# Shaping a minibinder for sporulation initiation phosphotransferase F

The target is sporulation initiation phosphotransferase F: MCEIRPVPGDHPFSILITDDDSETRESLREIFEPAGYRTLLAETGEEALDIAQAEDVHLALMDMHLPRISGLETMQLIRQIKGVLPMILISADQDDNLLRKALSAHAFCVLAKPVSRHVVIYVVSRAMEKFYRADPPGAVG

The minibinder starts as: QKKLSEKSLKEYRKAYEEIKKDFQGFVEEYRSKLEDEDGREIAEDALEQFAQQFRYLKLWFESQ

Computed backbone of the complex, before any changes:
């Protein structure tokens, strides 16, 4: 039997980035797009929910402080829609109360602001390996 | 003071080993960059994130 090669439809993994600060959103885009990820940007929890319903999302990076609904509330709502989606909170404040809330929301982890380029790339890649296959579908040749 | 179940201890040990493996994997994958001019900042950021993951596990353990 011939080996079956991946067919057209090879898509980079998609990362939903939610932060109401445009500099942070662009900084994260500039980290992940060159690393081979597709980025989907949201300014609010409501927009993040709409994207999670409409798009094929593989991981969410979620700022804890969003207008109206918090990052924690947003993650809980997204989990009702996408039960297996790894979700990472980003916060300038990492006290025990935040970590307890993140635990109750089943966050994959919590990252500190300012976000280190090397650490965030590594943590995202570890989440992708844990929840999906590590290798993207290969290009022919 | 609550008595720990065997199930809770197994889950704690499994989570501990995952965090340890994640940190060891980071060090190995980024070894050349950790030895470079920027390596101090990278190492400090990683140690902070590693410490936070252990705090995360500790809080989970305390909730059992």
């Amino acid at each position: 039997m011939c080996e079956i090669r991946p067919v057209p439809g090879d898509h980079p993994f998609s990362i939903l980035i939610t932060d109401d600060d445009s500099e942070t959103r662009e900084s994260l885009r500039e980290i992940f797009e060159p690393a081979g990820y597709r980025t989907l940007l949201a300014e609010t929890g409501e927009e993040a929910l709409d994207i999670a319903q409409a798009e094929d999302v593989h991981l969410a990076l979620m700022d804890m402080h969003l207008p109206r609904i918090s990052g924690l509330e947003t993650m809980q709502l997204i989990r009702q829609i996408k039960g297996v989606l790894p979700m990472i909170l980003i916060s300038a404040d990492q006290d025990d109360n935040l970590l307890r809330k993140a635990l109750s929301a089943h966050a994959f982890c919590v990252l500190a602001k300012p976000v280190s380029r090397h650490v965030v790339i590594y943590v995202v890649s570890r989440a992708m390996e844990k929840f999906y296959r590590a290798d993207p579908p290969g290009a022919v040749g | 003071q609550k008595k720990l179940s065997e199930k809770s201890l197994k889950e704690y040990r499994k989570a501990y080993e995952e965090i340890k493996k994640d940190f060891q994997g980071f060090v190995e994958e980024y070894r050349s960059k950790l030895e470079d001019e920027d390596g101090r900042e990278i190492a400090e950021d990683a140690l902070e994130q590693f410490a936070q993951q252990f705090r995360y596990l500790k809080l989970w353990f305390e909730s059992q």

Every structure and outcome here is a model's prediction, and none has been measured in the lab.

## The binder's two helices

If the binder carried I42S, Y56L and W60Q, all in its second helix, would predicted binding get stronger? The starting design, our baseline, has no reliable placement on the target, so the old contacts are unknown. No, it would weaken instead. The variant cannot be placed either, leaving the cause unclear.

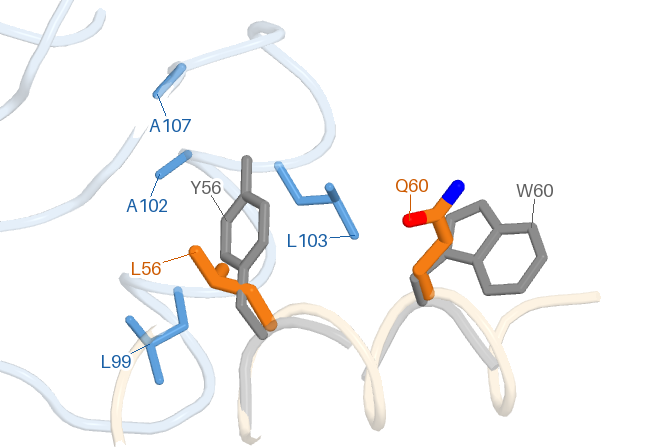
Y56L and W60Q, with old side chains in gray, new ones in orange, and the target's Leu99, Ala102, Leu103 and Ala107 in blue. Each close-up shows one of several predicted models, with close polar atoms joined by dashes; the description keeps to bonds found in a majority of the models.

Is predicted binding impaired by G25A and F26I, in the first helix? Yes, it is impaired. Again, there are no dependable contacts to explain why.

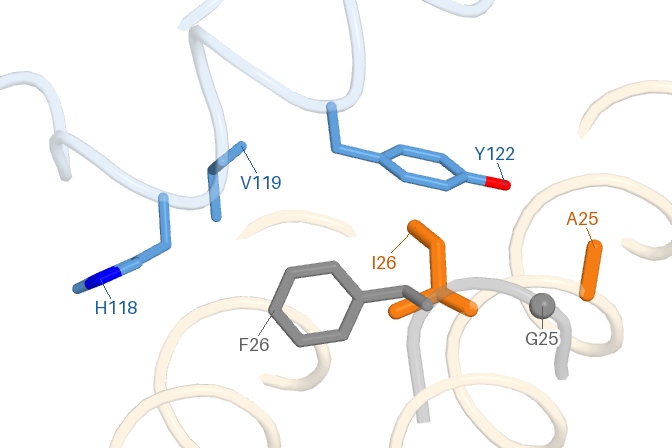
F26I and G25A with the target's His118, Val119 and Tyr122.

What would you expect from K20R in the first helix, plus I42E and Q49N in the second? Expect stronger binding, probably, and all three enter the baseline. Binder Glu42 hydrogen-bonds to the target's Ser116 and His118, while Asn49 bonds to the target backbone at Ala112 and Pro114 and rests against Val119. Arg20 finds no lasting partner, so the other two changes likely matter more.

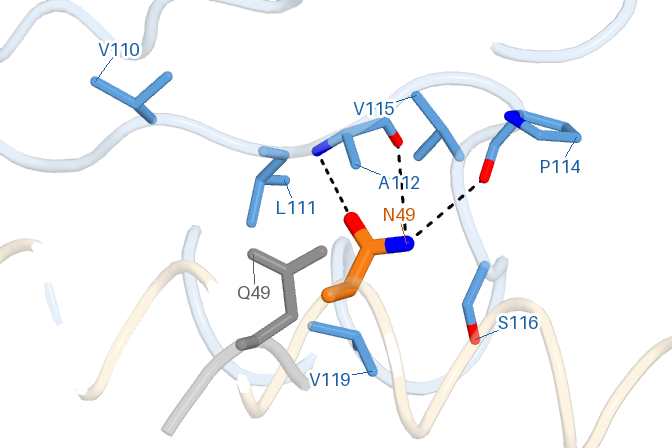
Q49N with the target's Ala112, Pro114, Ser116 and Val119.

## The hydrophobic patch around the target's Val110

Binder Gln52 touches the target's Val110, and Gln53 meets Cys109 and Leu111 while hydrogen-bonding to Arg126. Binder Tyr56 lies among target residues including Leu99, Leu103 and Val110, bonding to the backbone of Ala102 and Ala107. Do Q52M, Q53L and Y56F damage binding?

They don't; predicted binding improves greatly, making this the baseline. The binder shifts, with Met52 spanning the target's Gln94, Leu99 and Val110 through Ala112, Leu53 meeting Cys109, and Phe56 covering Ala102, Leu103 and Ala107 through Val110. Binder Leu4 and Tyr12 also reach the target's His106. Nonpolar side chains probably suit this oily patch because burying them strands no polar groups, though no single change can take the credit.

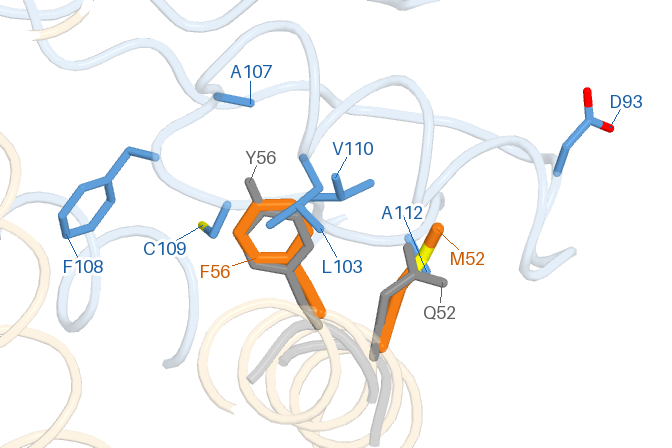
Y56F and Q52M with the target's Leu103, Phe108, Val110 and Ala112.

## Along the target helix bearing Tyr122

Binder Ile19 lies against the target's Tyr122 and Arg126, and Phe26 against His118 and Tyr122. Would I19G and F26K strengthen binding? No, it is predicted to weaken sharply. The binder has no reliable placement, plausibly because both changes strip hydrophobic cover from Tyr122.

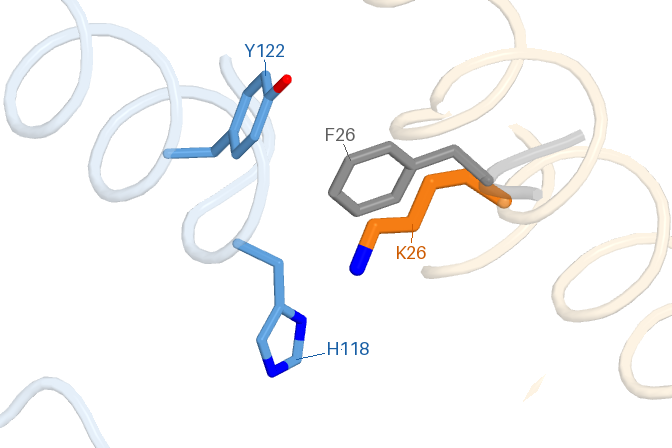
F26K with the target's His118 and Tyr122.

Binder Glu29 grazes the target's His118, and Asp45 grazes Pro114 and Ser116. Is binding impaired by E29Q and D45R? No, it is roughly preserved in the model, and the baseline stays. Arg45 leans on Pro114 and Ser116, while Gln29 has no steady partner. The binder shifts, gaining hydrogen bonds elsewhere but leaving the target's His106 and Phe108, perhaps an even trade.

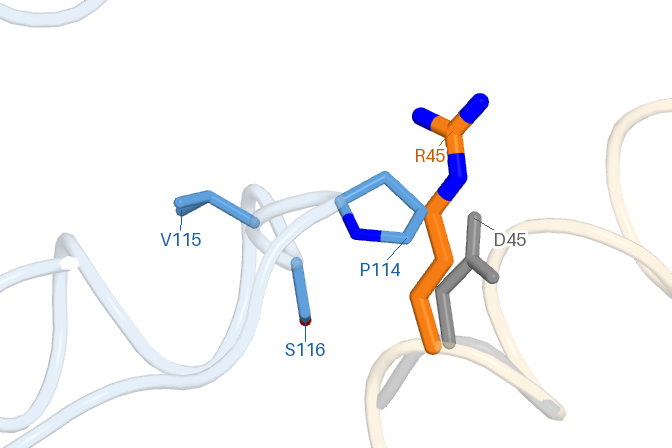
D45R with the target's Pro114, Val115 and Ser116.

What would you expect from I19L and A46V, given that binder Ile19 contacts the target's Tyr122 and Arg126 and Ala46 skims Ser116 and Val119? Expect much weaker binding. Leu19 keeps both partners and adds the target's Phe108, and Val46 presses on Val119. However, binder Asn49 loses its bond to the Ser116 backbone, so the bulkier valine may be disturbing its neighbor.

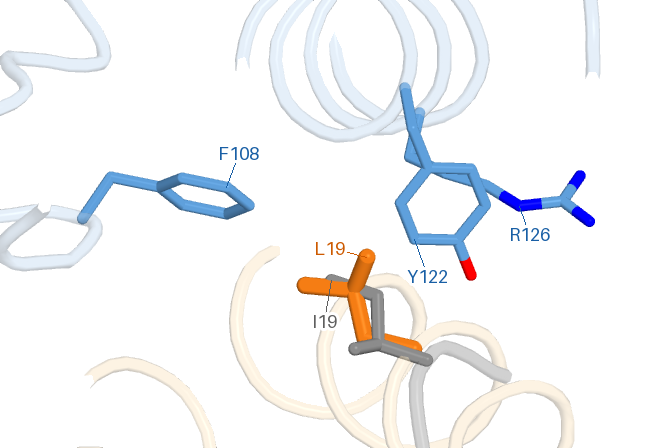
I19L with the target's Phe108, Tyr122 and Arg126.

Binder Ala15 nestles against the target's Phe108 and Lys130, Ala46 skims Ser116 and Val119, and Ser63 brushes Leu103. Do A15D, A46Y and S63M damage binding? They do; predicted binding suffers badly, and no convincing complex emerges. A charge beside Phe108, or a large ring in alanine's space, could be responsible.

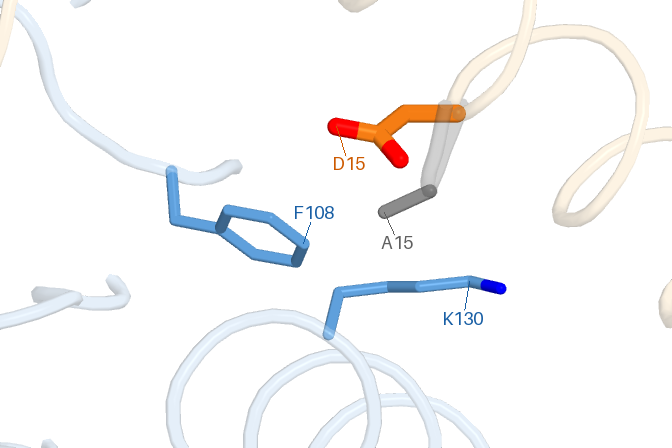
A15D, laid onto the earlier design's pose, with the target's Phe108 and Lys130.

## Salt bridges and backbone bonds

Binder Glu18 forms a salt bridge with the target's Lys130, close to the like-charged Glu129. Binder Arg55 pairs with the target's Asp96, bonds to the Gln94 backbone and lies on Leu99, while Ser63 brushes Leu103. Would E18D, R55A and S63H strengthen binding?

No, the model has it weakening. In a shifted arrangement, Asp18 engages the target's Arg126 and Tyr122, and His63 meets Leu103, but Ala55 only grazes Leu99. Losing arginine's polar contacts may outweigh those gains.

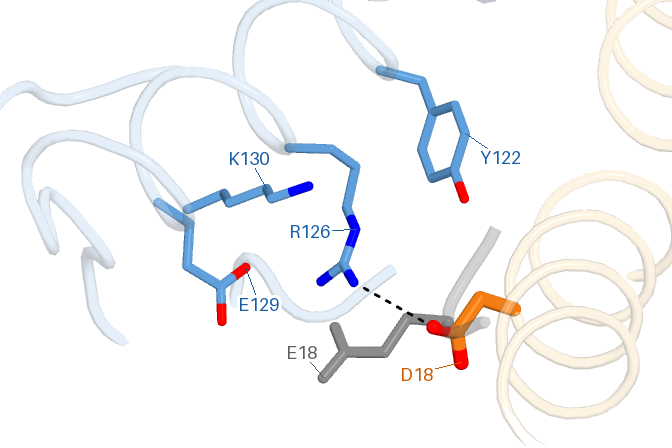
E18D with the target's Tyr122, Arg126, Glu129 and Lys130.

Binder Asn49 bonds to the target backbone at Ala112, Pro114 and Ser116, Phe50 touches Val119, and Ser63 brushes Leu103. Is binding impaired by N49Y, F50V and S63Y? Yes, the predicted loss is severe. The binder's position becomes uncertain, possibly because tyrosine cannot reproduce the small amide's hydrogen bonds.

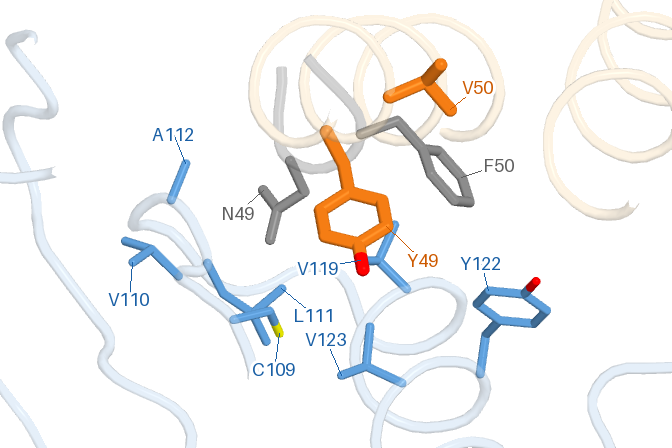
N49Y and F50V with the target's Leu111, Ala112, Val119 and Tyr122.

Binder Glu29 and Ala46 make only glancing contacts around the target's His118 and Ser116, whereas Arg55 holds Gln94, Asp96 and Leu99. What would you expect from E29R, A46S and R55H? Expect far weaker binding. The binder shifts, and the new residues hydrogen-bond to His118, Ser116 and Asp96, respectively. Histidine is shorter than arginine and mostly neutral, so the missing salt bridge may contribute.

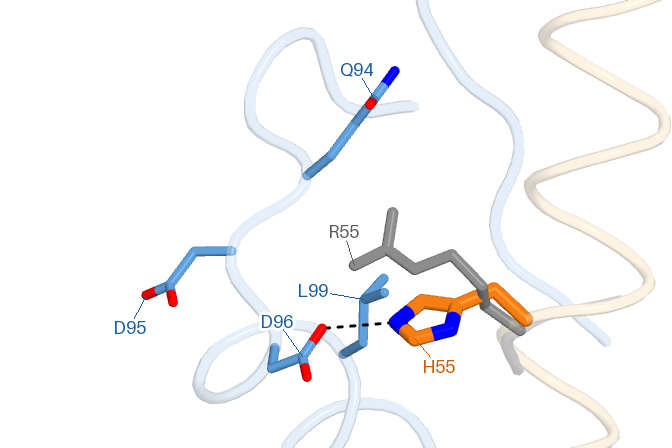
R55H with the target's Gln94, Asp96 and Leu99.

## Around the target's Phe131 and His118

Binder Glu11 hardly reaches the target's Lys130 and Phe131, while Tyr30 touches and hydrogen-bonds to His118. Do E11L and Y30F damage binding? They don't; predicted binding improves, and both join the baseline. Leu11 settles against Phe131, and Phe30 stays on His118 without the bond. Leucine likely suits an aromatic neighbor better than glutamate does, although this round cannot separate the changes.

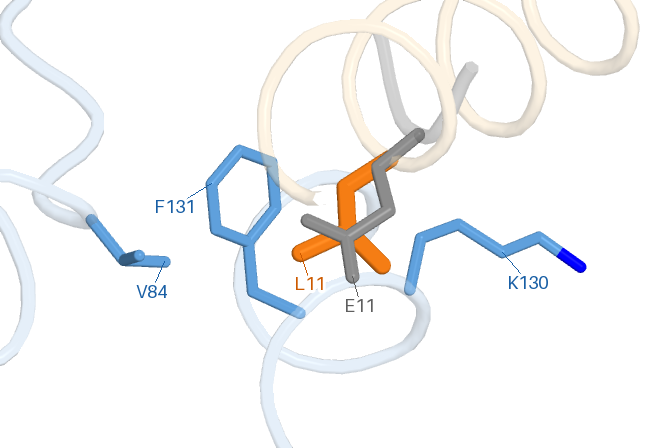
E11L with the target's Val84, Lys130 and Phe131.

Binder Asp22 hydrogen-bonds to the target's Tyr122 and pairs with Arg126, Phe50 now touches Tyr122, and Arg55 holds Gln94, Asp96 and Leu99. Would D22T, F50Y and R55K strengthen binding?

No, it is predicted to fall steeply. Thr22 merely touches Tyr122, Tyr50 moves to the target's His118 and Val119, and Lys55 keeps Asp96 and Leu99 but loses Gln94. Binder Leu4 and Leu11 also lose their packing, so several losses probably add up.

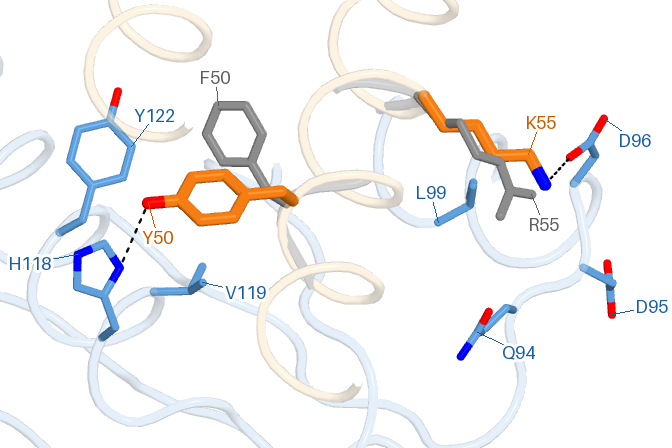
R55K and F50Y with the target's Gln94, Asp96, His118 and Tyr122.

## The target's loops and central strand

Binder Lys2 brushes the target's His106. Binder Tyr12 bonds to the target's Arg79 and His106 backbone while touching Phe108 and Phe131, and Asn49 bonds to the backbone around Pro114. Is binding impaired by K2Q, Y12V and N49P? Yes, heavily, according to the model, which finds no dependable arrangement. Valine lacks tyrosine's reach, and proline removes the side-chain amide and may kink the helix.

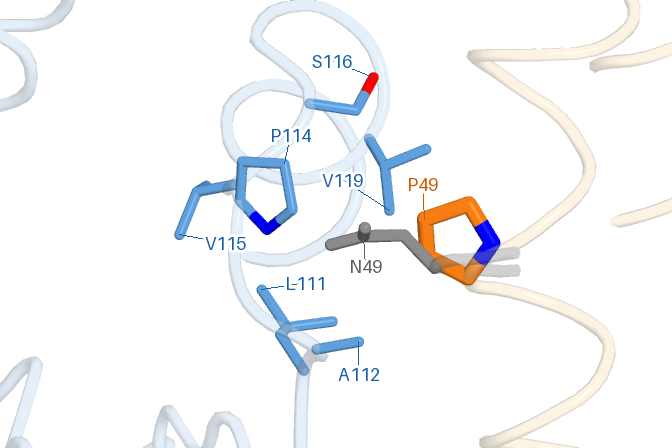
N49P with the target's Ala112, Pro114, Ser116 and Val119.

Binder Leu11 rests on the target's Phe131, Glu48 hydrogen-bonds to Gln94, and Arg55 holds Gln94, Asp96 and Leu99. What would you expect from L11W, E48N and R55Y? Expect a large drop in binding. With no trustworthy structure, lost polar contacts and an oversized tryptophan are only possible explanations.

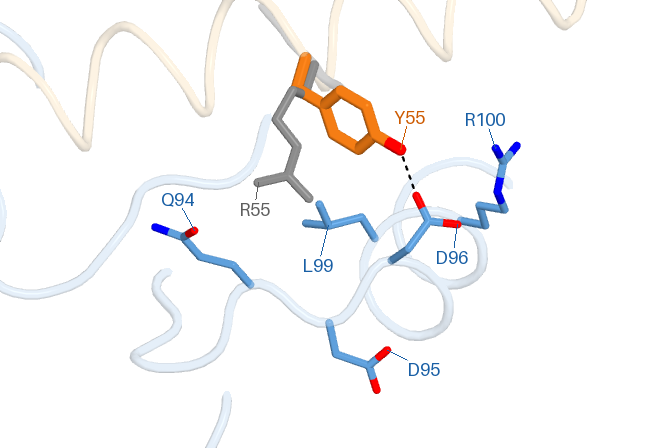
R55Y with the target's Gln94, Asp96, Leu99 and Arg100.

Binder Lys3 grazes the target's His106, while Arg55 has those same partners. Do K3E and R55F damage binding? They do; computed binding suffers greatly. Glu3 has no steady contact, Phe55 retains only the target's Leu99, and binder Met52 leaves Val110. Since Lys3 does little at the interface, losing arginine's salt bridge and backbone bond seems the likelier cause.

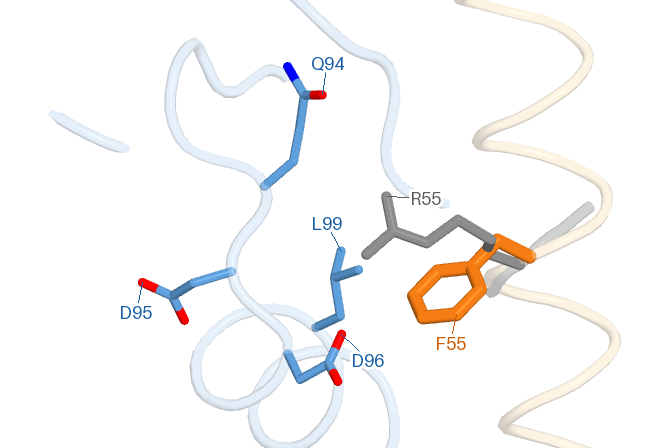
R55F with the target's Gln94, Asp96 and Leu99.

Binder Glu29 has no regular partner, while Leu53 sits against the target's Cys109 and Val123. Would E29R and L53R strengthen binding? No, it is predicted to become far weaker. The binder cannot be reliably placed, perhaps because Arg53 forces a charge into a nonpolar site.

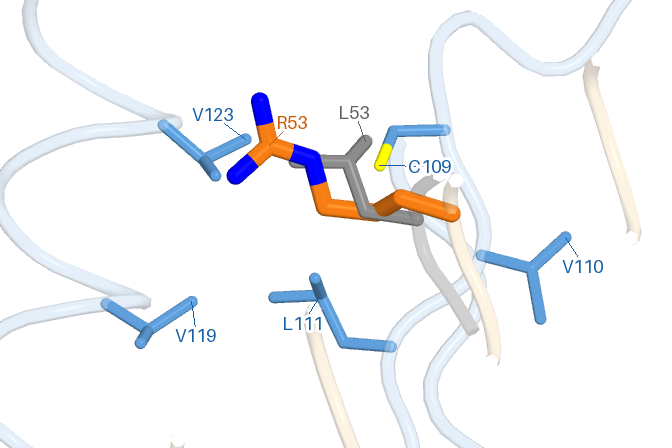
L53R with the target's Cys109, Leu111, Val119 and Val123.

## What this target wants

The best design carries E11L, K20R, Y30F, I42E, Q49N, Q52M, Q53L and Y56F. Its interface is confidently modelled, and its predicted binding is far better than the start's.

Its sequence is: QKKLSEKSLKLYRKAYEEIRKDFQGFVEEFRSKLEDEDGREEAEDALENFAMLFRFLKLWFESQ

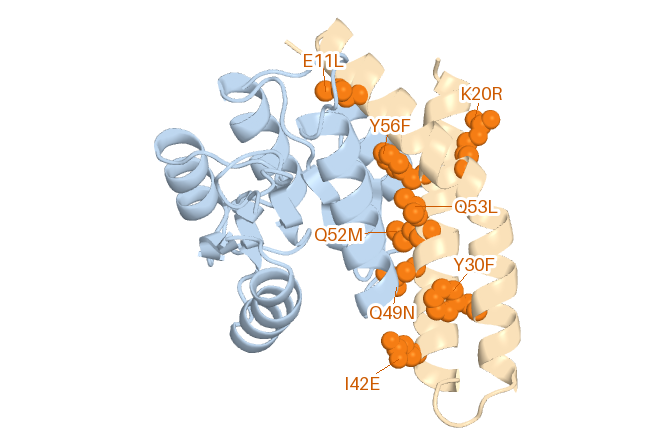
The whole final complex, with the target pale blue, the binder pale orange and side chains that differ from the start as orange spheres.

The predictions favor nonpolar side chains at binder positions 52, 53 and 56, covering the target's patch around Cys109 and Val110. Polar anchors flank them: Asn49 offers a small amide to the target backbone around Pro114, and Arg55 reaches both Asp96 and the Gln94 backbone.

On the binder's first helix, they favor hydrophobic Leu11 against the target's Phe131, and Ile19, Phe26 and Phe30 along Tyr122 and His118. Binder Tyr12 adds a ring that also hydrogen-bonds, and Asp22 supplies an acid for the target's Arg126.

Because changes come in groups, blame for any one is an inference. Still, the predictions argue against replacing binder Asn49 or Arg55, altering Ile19 or Phe50, enlarging Ala46, or putting charges at positions 15, 26 and 53.